# Shaping a minibinder against MhqR

One glutamine on a helix of the target, the actinomycete HTH-type transcriptional regulator MhqR, sits within a cluster of polar side chains from our starting design, a 91-residue minibinder.

Target sequence: MAEAVREASGTGDLGRSLGTVLRAYQQSVRGHVDDLPGGPRGFQVLSIAAGGACHNQATIAQLLGLDRTVMTYLVDDLEKRALVERRPDPADRRSRQVLLTTAGRRLLDDVSARISAVEEQLLAPLDEAERPLFREMVARIAQARPVDAVDSCDGPDVTC

Starting binder: SDEMFRALGAMFRARNRFKAVERLRKAGVPAAEIRRRQRAAIEAFAEETRDIESEAARSLLRNLRDSLEKGFTPAQLALIVHNRMFQLLND

Predicted complex (target, then binder):
Amino acid sequence: MAEAVREASGTGDLGRSLGTVLRAYQQSVRGHVDDLPGGPRGFQVLSIAAGGACHNQATIAQLLGLDRTVMTYLVDDLEKRALVERRPDPADRRSRQVLLTTAGRRLLDDVSARISAVEEQLLAPLDEAERPLFREMVARIAQARPVDAVDSCDGPDVTC
Amino acid sequence: SDEMFRALGAMFRARNRFKAVERLRKAGVPAAEIRRRQRAAIEAFAEETRDIESEAARSLLRNLRDSLEKGFTPAQLALIVHNRMFQLLND
Repeated sequence: MAEAVREASGTGDLGRSLGTVLRAYQQSVRGHVDDLPGGPRGFQVLSIAAGGACHNQATIAQLLGLDRTVMTYLVDDLEKRALVERRPDPADRRSRQVLLTTAGRRLLDDVSARISAVEEQLLAPLDEAERPLFREMVARIAQARPVDAVDSCDGPDVTC
Repeated sequence: SDEMFRALGAMFRARNRFKAVERLRKAGVPAAEIRRRQRAAIEAFAEETRDIESEAARSLLRNLRDSLEKGFTPAQLALIVHNRMFQLLND
């Protein structure tokens, strides 16, 4: 019975199941961000700038782990596509502010909605009541201590 | 990817440690204590990833250390980790 069930279902290995879930998540998110101007990094620049508290280009580069040259190319591309504007930073003369245009905001909102839908699709085999429990259990396992749901749902919360 | 999972786990724990330190900072804990806790969280990440062959983990560790020296807040350090996890998941 148990051996036949394992063979038929391909289950019984937590590590393999988690790997399958992670790969599905990665493939789904990649499909929505790779076609964006600047790819995942472009999405992240828009996300940080949209948060309203940090527009300094040098600080955004540090938050993304990008060197200055890579960041400059990335922001140049976003500006050429009319997704951001640059202006002098009055608080830091060595850097520029990166600000979203209306088009940049619309693109960010659209992509963010698609990514949120990926997470919902990943959890679709679970009942509605099971989904928040699953999120909490995954967060708890990853941290080895209980975490409140606010920590697991928060987006970037940063100021310059 | 066993090394990827281990690195992501360590990154998730580091982010949560920085979020916890940020709650202390907002509660008024002195800056010197906050910096000490930030350093402890970075070193815990270094310890947890010591035996992991992952360029993502190594580059994150370097960025966290550099950012601490530049005076970044725990919220900013948590965001650095968050961003690296996002990049790793989309490589």

Every structure and every effect on binding described here comes from calculation, with no experiment behind it. Each round alters the template, meaning the best design so far.

## Around target Gln62

Round 1 makes the change Lys70→His in binder helix 3, where the lysine hydrogen-bonds to target Gln62. Computed binding goes down, and the starting design remains the template. The variant cannot be placed reliably on the target, so we can only suspect that histidine lacks the reach of lysine.

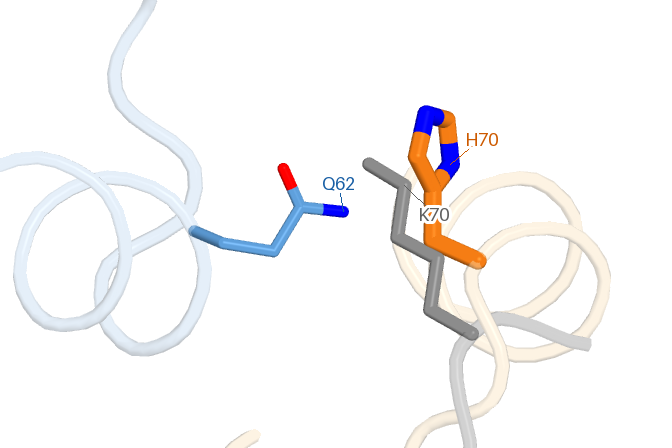
Lys70→His beside target Gln62, with the old side chain in gray, the new one in orange and the target residue in blue. Each close-up shows one of several predicted models, with close polar atoms joined by dashes; the text follows the consensus of the predictions, so the two can differ.

## The patch around target Pro40 and Phe43

Binder Phe86, in helix 4, rests against target Pro40, Phe43 and Gln44, and round 2 tries Phe86→Leu. The variant scores below the template and is dropped. No dependable bound arrangement emerges, though leucine probably covers less of this patch than a flat ring does.

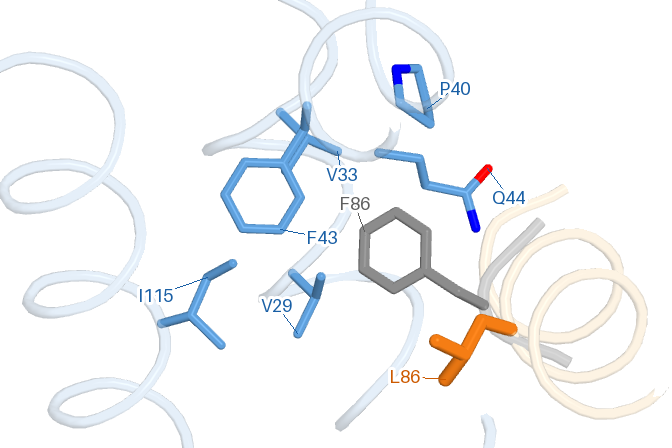
Phe86→Leu among target Val29, Pro40, Phe43 and Gln44.

Round 3 combines Phe86→Tyr at that patch with Phe5→Leu in helix 1, where the phenylalanine contacts target Leu22. Computed binding is essentially unchanged, and neither change is kept. Tyr86 meets target Phe43 and Gln44 but loses Pro40, while Leu5 only grazes target Leu22. Another aromatic ring seems tolerable at 86, although the two effects could offset each other.

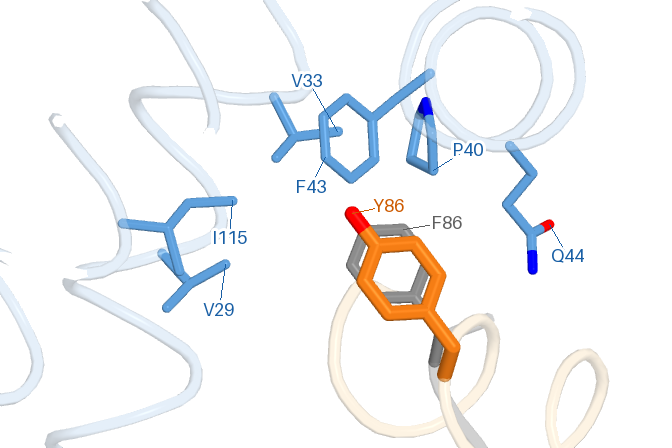
Phe86→Tyr near target Pro40, Phe43 and Gln44.

In round 4, Phe86→Trp replaces the same ring over target Pro40, Phe43 and Gln44. This is predicted to stabilize the complex, and Trp86 enters the template. It keeps those partners while the binder shifts, bringing binder Phe72 against target Thr59 and binder Gln87 against target Arg41, at the cost of some other contacts. The broader indole plausibly buries more surface.

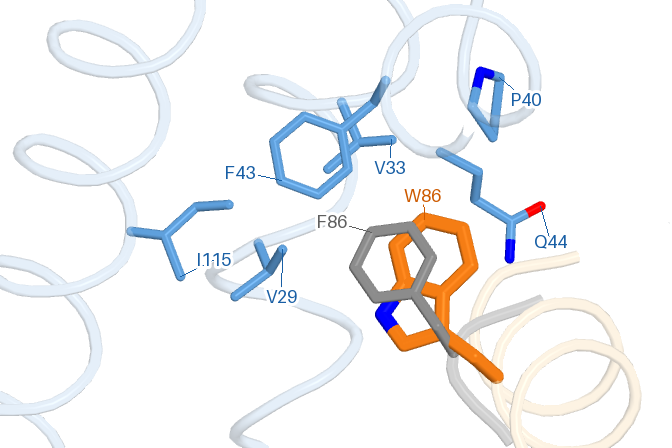
Phe86→Trp facing target Val29, Pro40, Phe43 and Gln44.

Round 5 exchanges the indole lying on this patch through Trp86→Thr. The design is predicted to bind far worse, so tryptophan stays. There is no trustworthy model of the complex, but a small polar side chain would presumably leave the nonpolar surface uncovered.

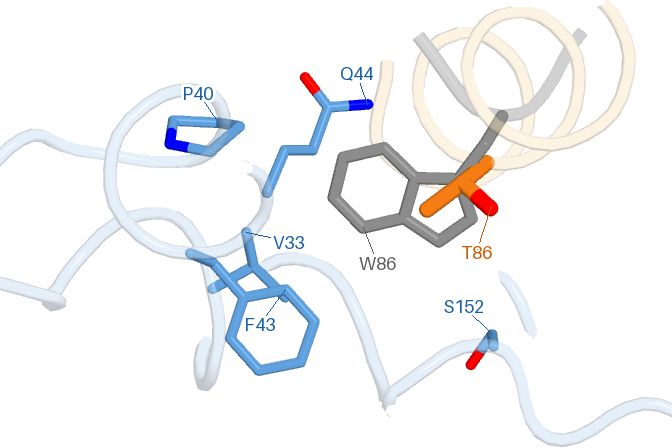
Trp86→Thr with target Val33, Pro40, Phe43 and Gln44.

One helical turn along, binder Asn90 has no consistent target partner in the current template. Round 6 introduces Asn90→Phe. Computed binding goes up sharply, and the change is carried forward. Phe90 lies against target Val29, Arg30 and Pro40, and the binder resettles with its Phe72 and Gln76 against target Leu63. The ring probably extends the nonpolar contact begun by Trp86; even arginine offers a hydrocarbon stem for such packing.

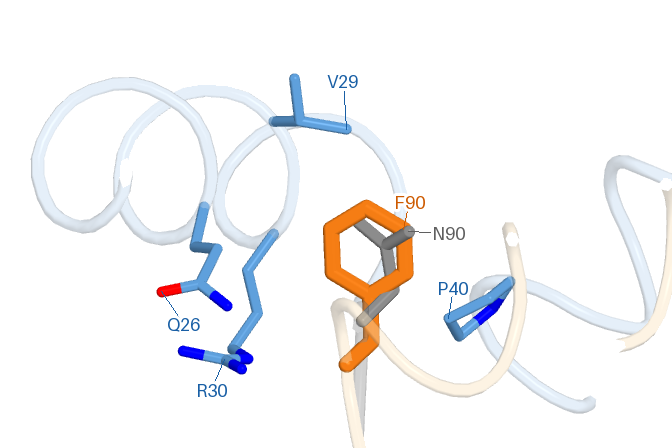
Asn90→Phe among target Gln26, Val29, Arg30 and Pro40.

## Binder helix 4 and target Leu63

Round 7 tests Leu79→Met, at a binder leucine touching target Leu63 and Val158. It scores about level with the template, which keeps leucine. Methionine holds on to Leu63 and trades Val158 for target Ile48 and Pro156, apparently an even exchange of hydrophobic contacts.

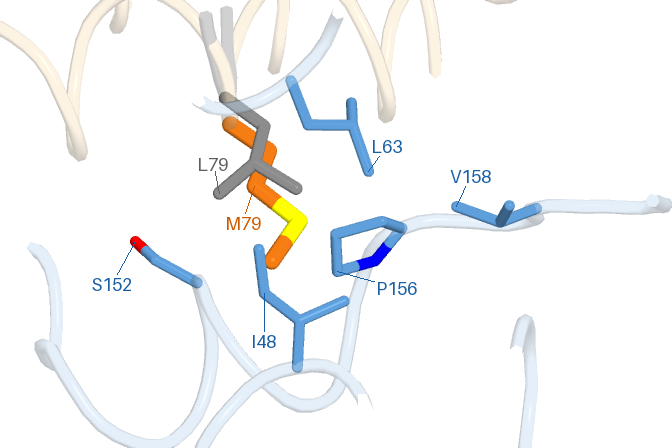
Leu79→Met near target Ile48, Leu63, Pro156 and Val158.

Round 8 pairs Gln76→Asp with Trp86→Val. The glutamine leans on target Leu63, and the tryptophan covers target Pro40, Phe43 and Gln44. Together the changes are predicted to destabilize the complex severely, and both are discarded. Asp76 scarcely reaches Leu63, and Val86 retains only a faint contact with Gln44. Earlier results at 86 make the missing ring a likely cause, but aspartate may contribute.

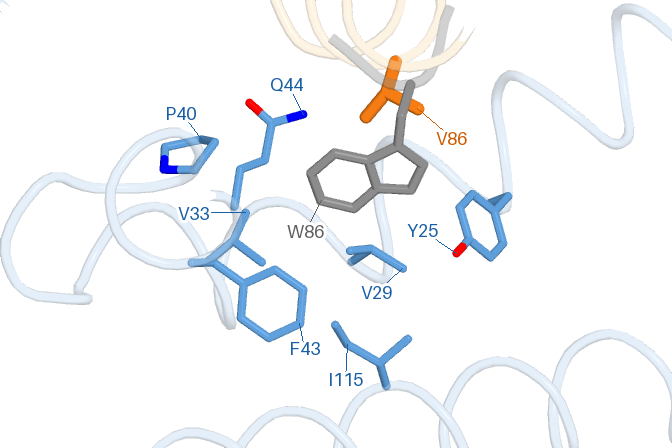
Trp86→Val with target Tyr25, Pro40, Phe43 and Gln44.

## Binder helix 1 near target Ala142

Round 9 brings Phe12→Tyr and Lys26→Arg. Binder Phe12 sits against target Ala142, whereas binder Lys26 has no lasting contact. Computed binding hardly moves, leaving the template as it is. Tyr12 touches target Gln143 as well as Ala142, and Arg26 just brushes target Asp157, additions that may be too marginal to matter.

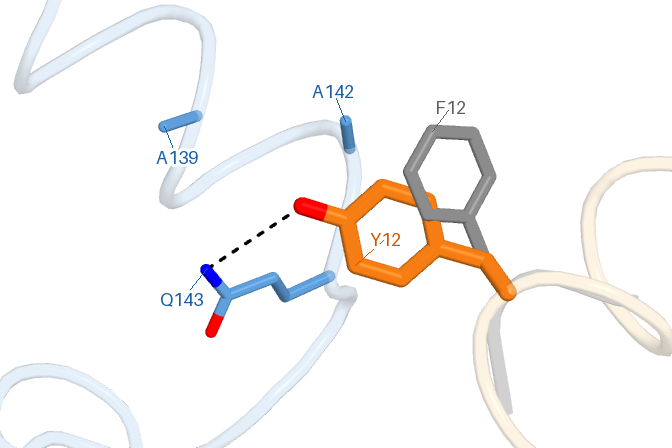
Phe12→Tyr beside target Ala139, Ala142 and Gln143.

Binder Asn16 hydrogen-bonds to target Gln143, and round 10 makes Asn16→Thr. The variant is predicted to bind about equally well and is not adopted. Threonine finds no stable partner, suggesting that the lost bond is worth little, perhaps because water can replace it.

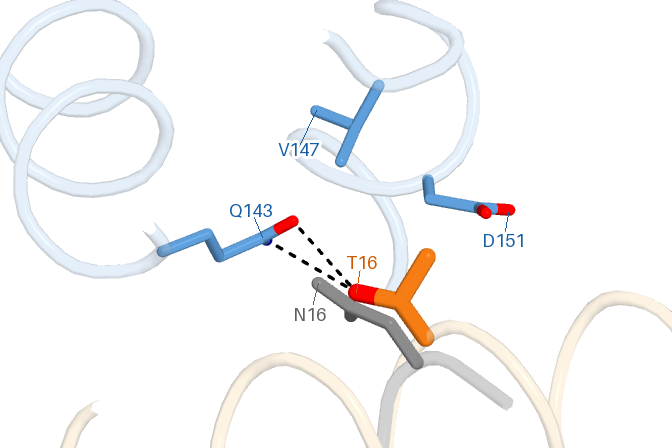
Asn16→Thr near target Gln143, Val147 and Asp151.

## Binder helix 3 and target Gln62

Round 11 applies Ser67→Val to a binder serine that hydrogen-bonds to target Gln62. The result scores below the template, so serine is retained. Valine hardly meets Gln62, and as the binder moves, its Asn63 and Asp66 lose their bonds to that residue too. Binder Asn83 and Arg84 gain contacts, but these apparently cannot make up for the disturbed polar network.

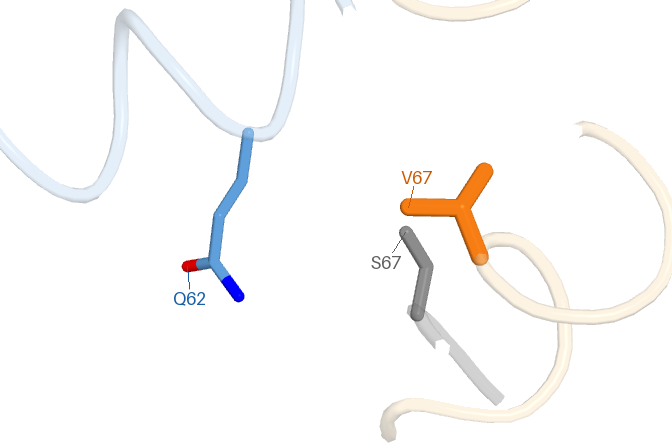
Ser67→Val next to target Gln62.

In round 12, Asn63→His accompanies Lys70→Asn. Both original residues hydrogen-bond to the side chain of target Gln62, and Asn63 also bonds to its backbone. The pair is predicted to destabilize the complex and is set aside. His63 keeps only the backbone bond, Asn70 is almost out of reach, and binder Asp66 and Ser67 lose their bonds to Gln62. The network seems interdependent, although the two changes cannot be judged separately.

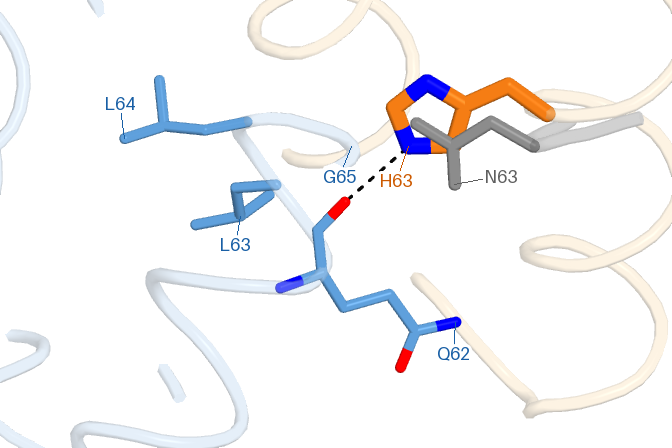
Asn63→His alongside target Gln62, Leu63, Leu64 and Gly65.

## Target Ala142 to Ala144

Round 13 makes Gly9→Phe and Phe12→Ser in helix 1. The glycine has no regular target contact, while the phenylalanine rests on target Ala142. This design scores above the template and replaces it. Phe9 now lies against target Ala142 and Gln143, and Ser12 hydrogen-bonds to the target backbone at Ala142, Gln143 and Ala144. Binder Arg13 gains a bond to Gln143, and binder Asn16 switches from that residue's side chain to its backbone.

A target helix ends here, and helix ends expose backbone groups. A small hydroxyl may suit them while the relocated ring preserves packing, but neither change is tested alone.

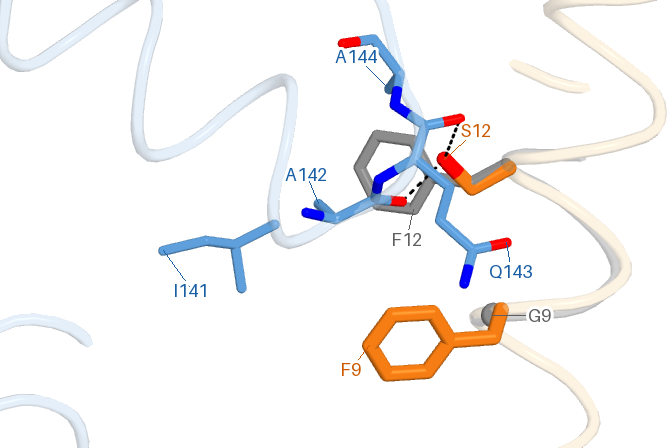
Gly9→Phe and Phe12→Ser with target Ile141, Ala142, Gln143 and Ala144.

## The end of binder helix 4 and target Tyr25

In this template, binder Trp86 hydrogen-bonds to target Tyr25 and contacts target Val29, Pro40, Phe43 and Gln44. Round 14 tries Trp86→Phe. Computed binding goes down, and tryptophan is kept. Phenylalanine loses Tyr25 and Val29, and some helix 1 contacts also disappear. Its smaller ring and lack of an NH donor probably explain the difference, in agreement with round 4.

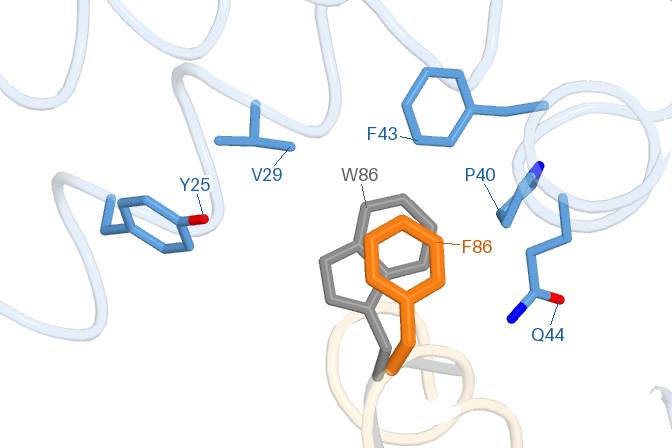
Trp86→Phe among target Tyr25, Val29, Pro40, Phe43 and Gln44.

Round 15 makes Leu89→Asp. The binder leucine lies against target Tyr25, and its backbone hydrogen-bonds to target Gln26. The variant is predicted to bind worse, so leucine stays. Asp89 bonds only through its backbone, to target Arg30, and binder Trp86 loses touch with target Val29. A carboxylate is likely a poor substitute for hydrocarbon beside the tyrosine ring.

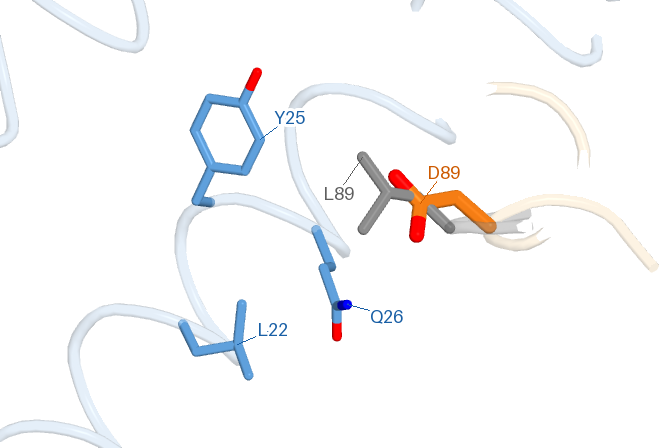
Leu89→Asp near target Leu22, Tyr25 and Gln26.

## The whole interface

The best design is the template from round 13. It carries Gly9→Phe, Phe12→Ser, Phe86→Trp and Asn90→Phe, and is predicted to bind far better than the starting design.

Final binder: SDEMFRALFAMSRARNRFKAVERLRKAGVPAAEIRRRQRAAIEAFAEETRDIESEAARSLLRNLRDSLEKGFTPAQLALIVHNRMWQLLFD

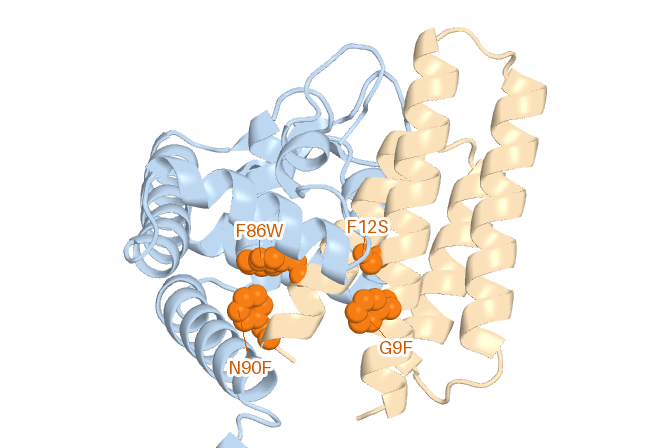
The final complex, with the target in pale blue, the binder in pale orange and the side chains that differ from the start as orange spheres.

The predictions favor large aromatic side chains on binder helix 4, over the target surface around Val29, Pro40 and Phe43. Tryptophan is the best residue tried at 86, and phenylalanine at 90 gives the largest single gain. Leucine at 89 continues this nonpolar face, while 79 accepts leucine or methionine against target Leu63.

Around target Gln62, they favor keeping the hydrogen-bonding set of binder Asn63, Asp66, Ser67 and Lys70. Near target Ala142, they favor a ring at binder position 9 together with serine at 12. The changes to avoid, by these predictions, are smaller nonaromatic residues at 86, aspartate at 89, and substitutions that break up the polar network around target Gln62.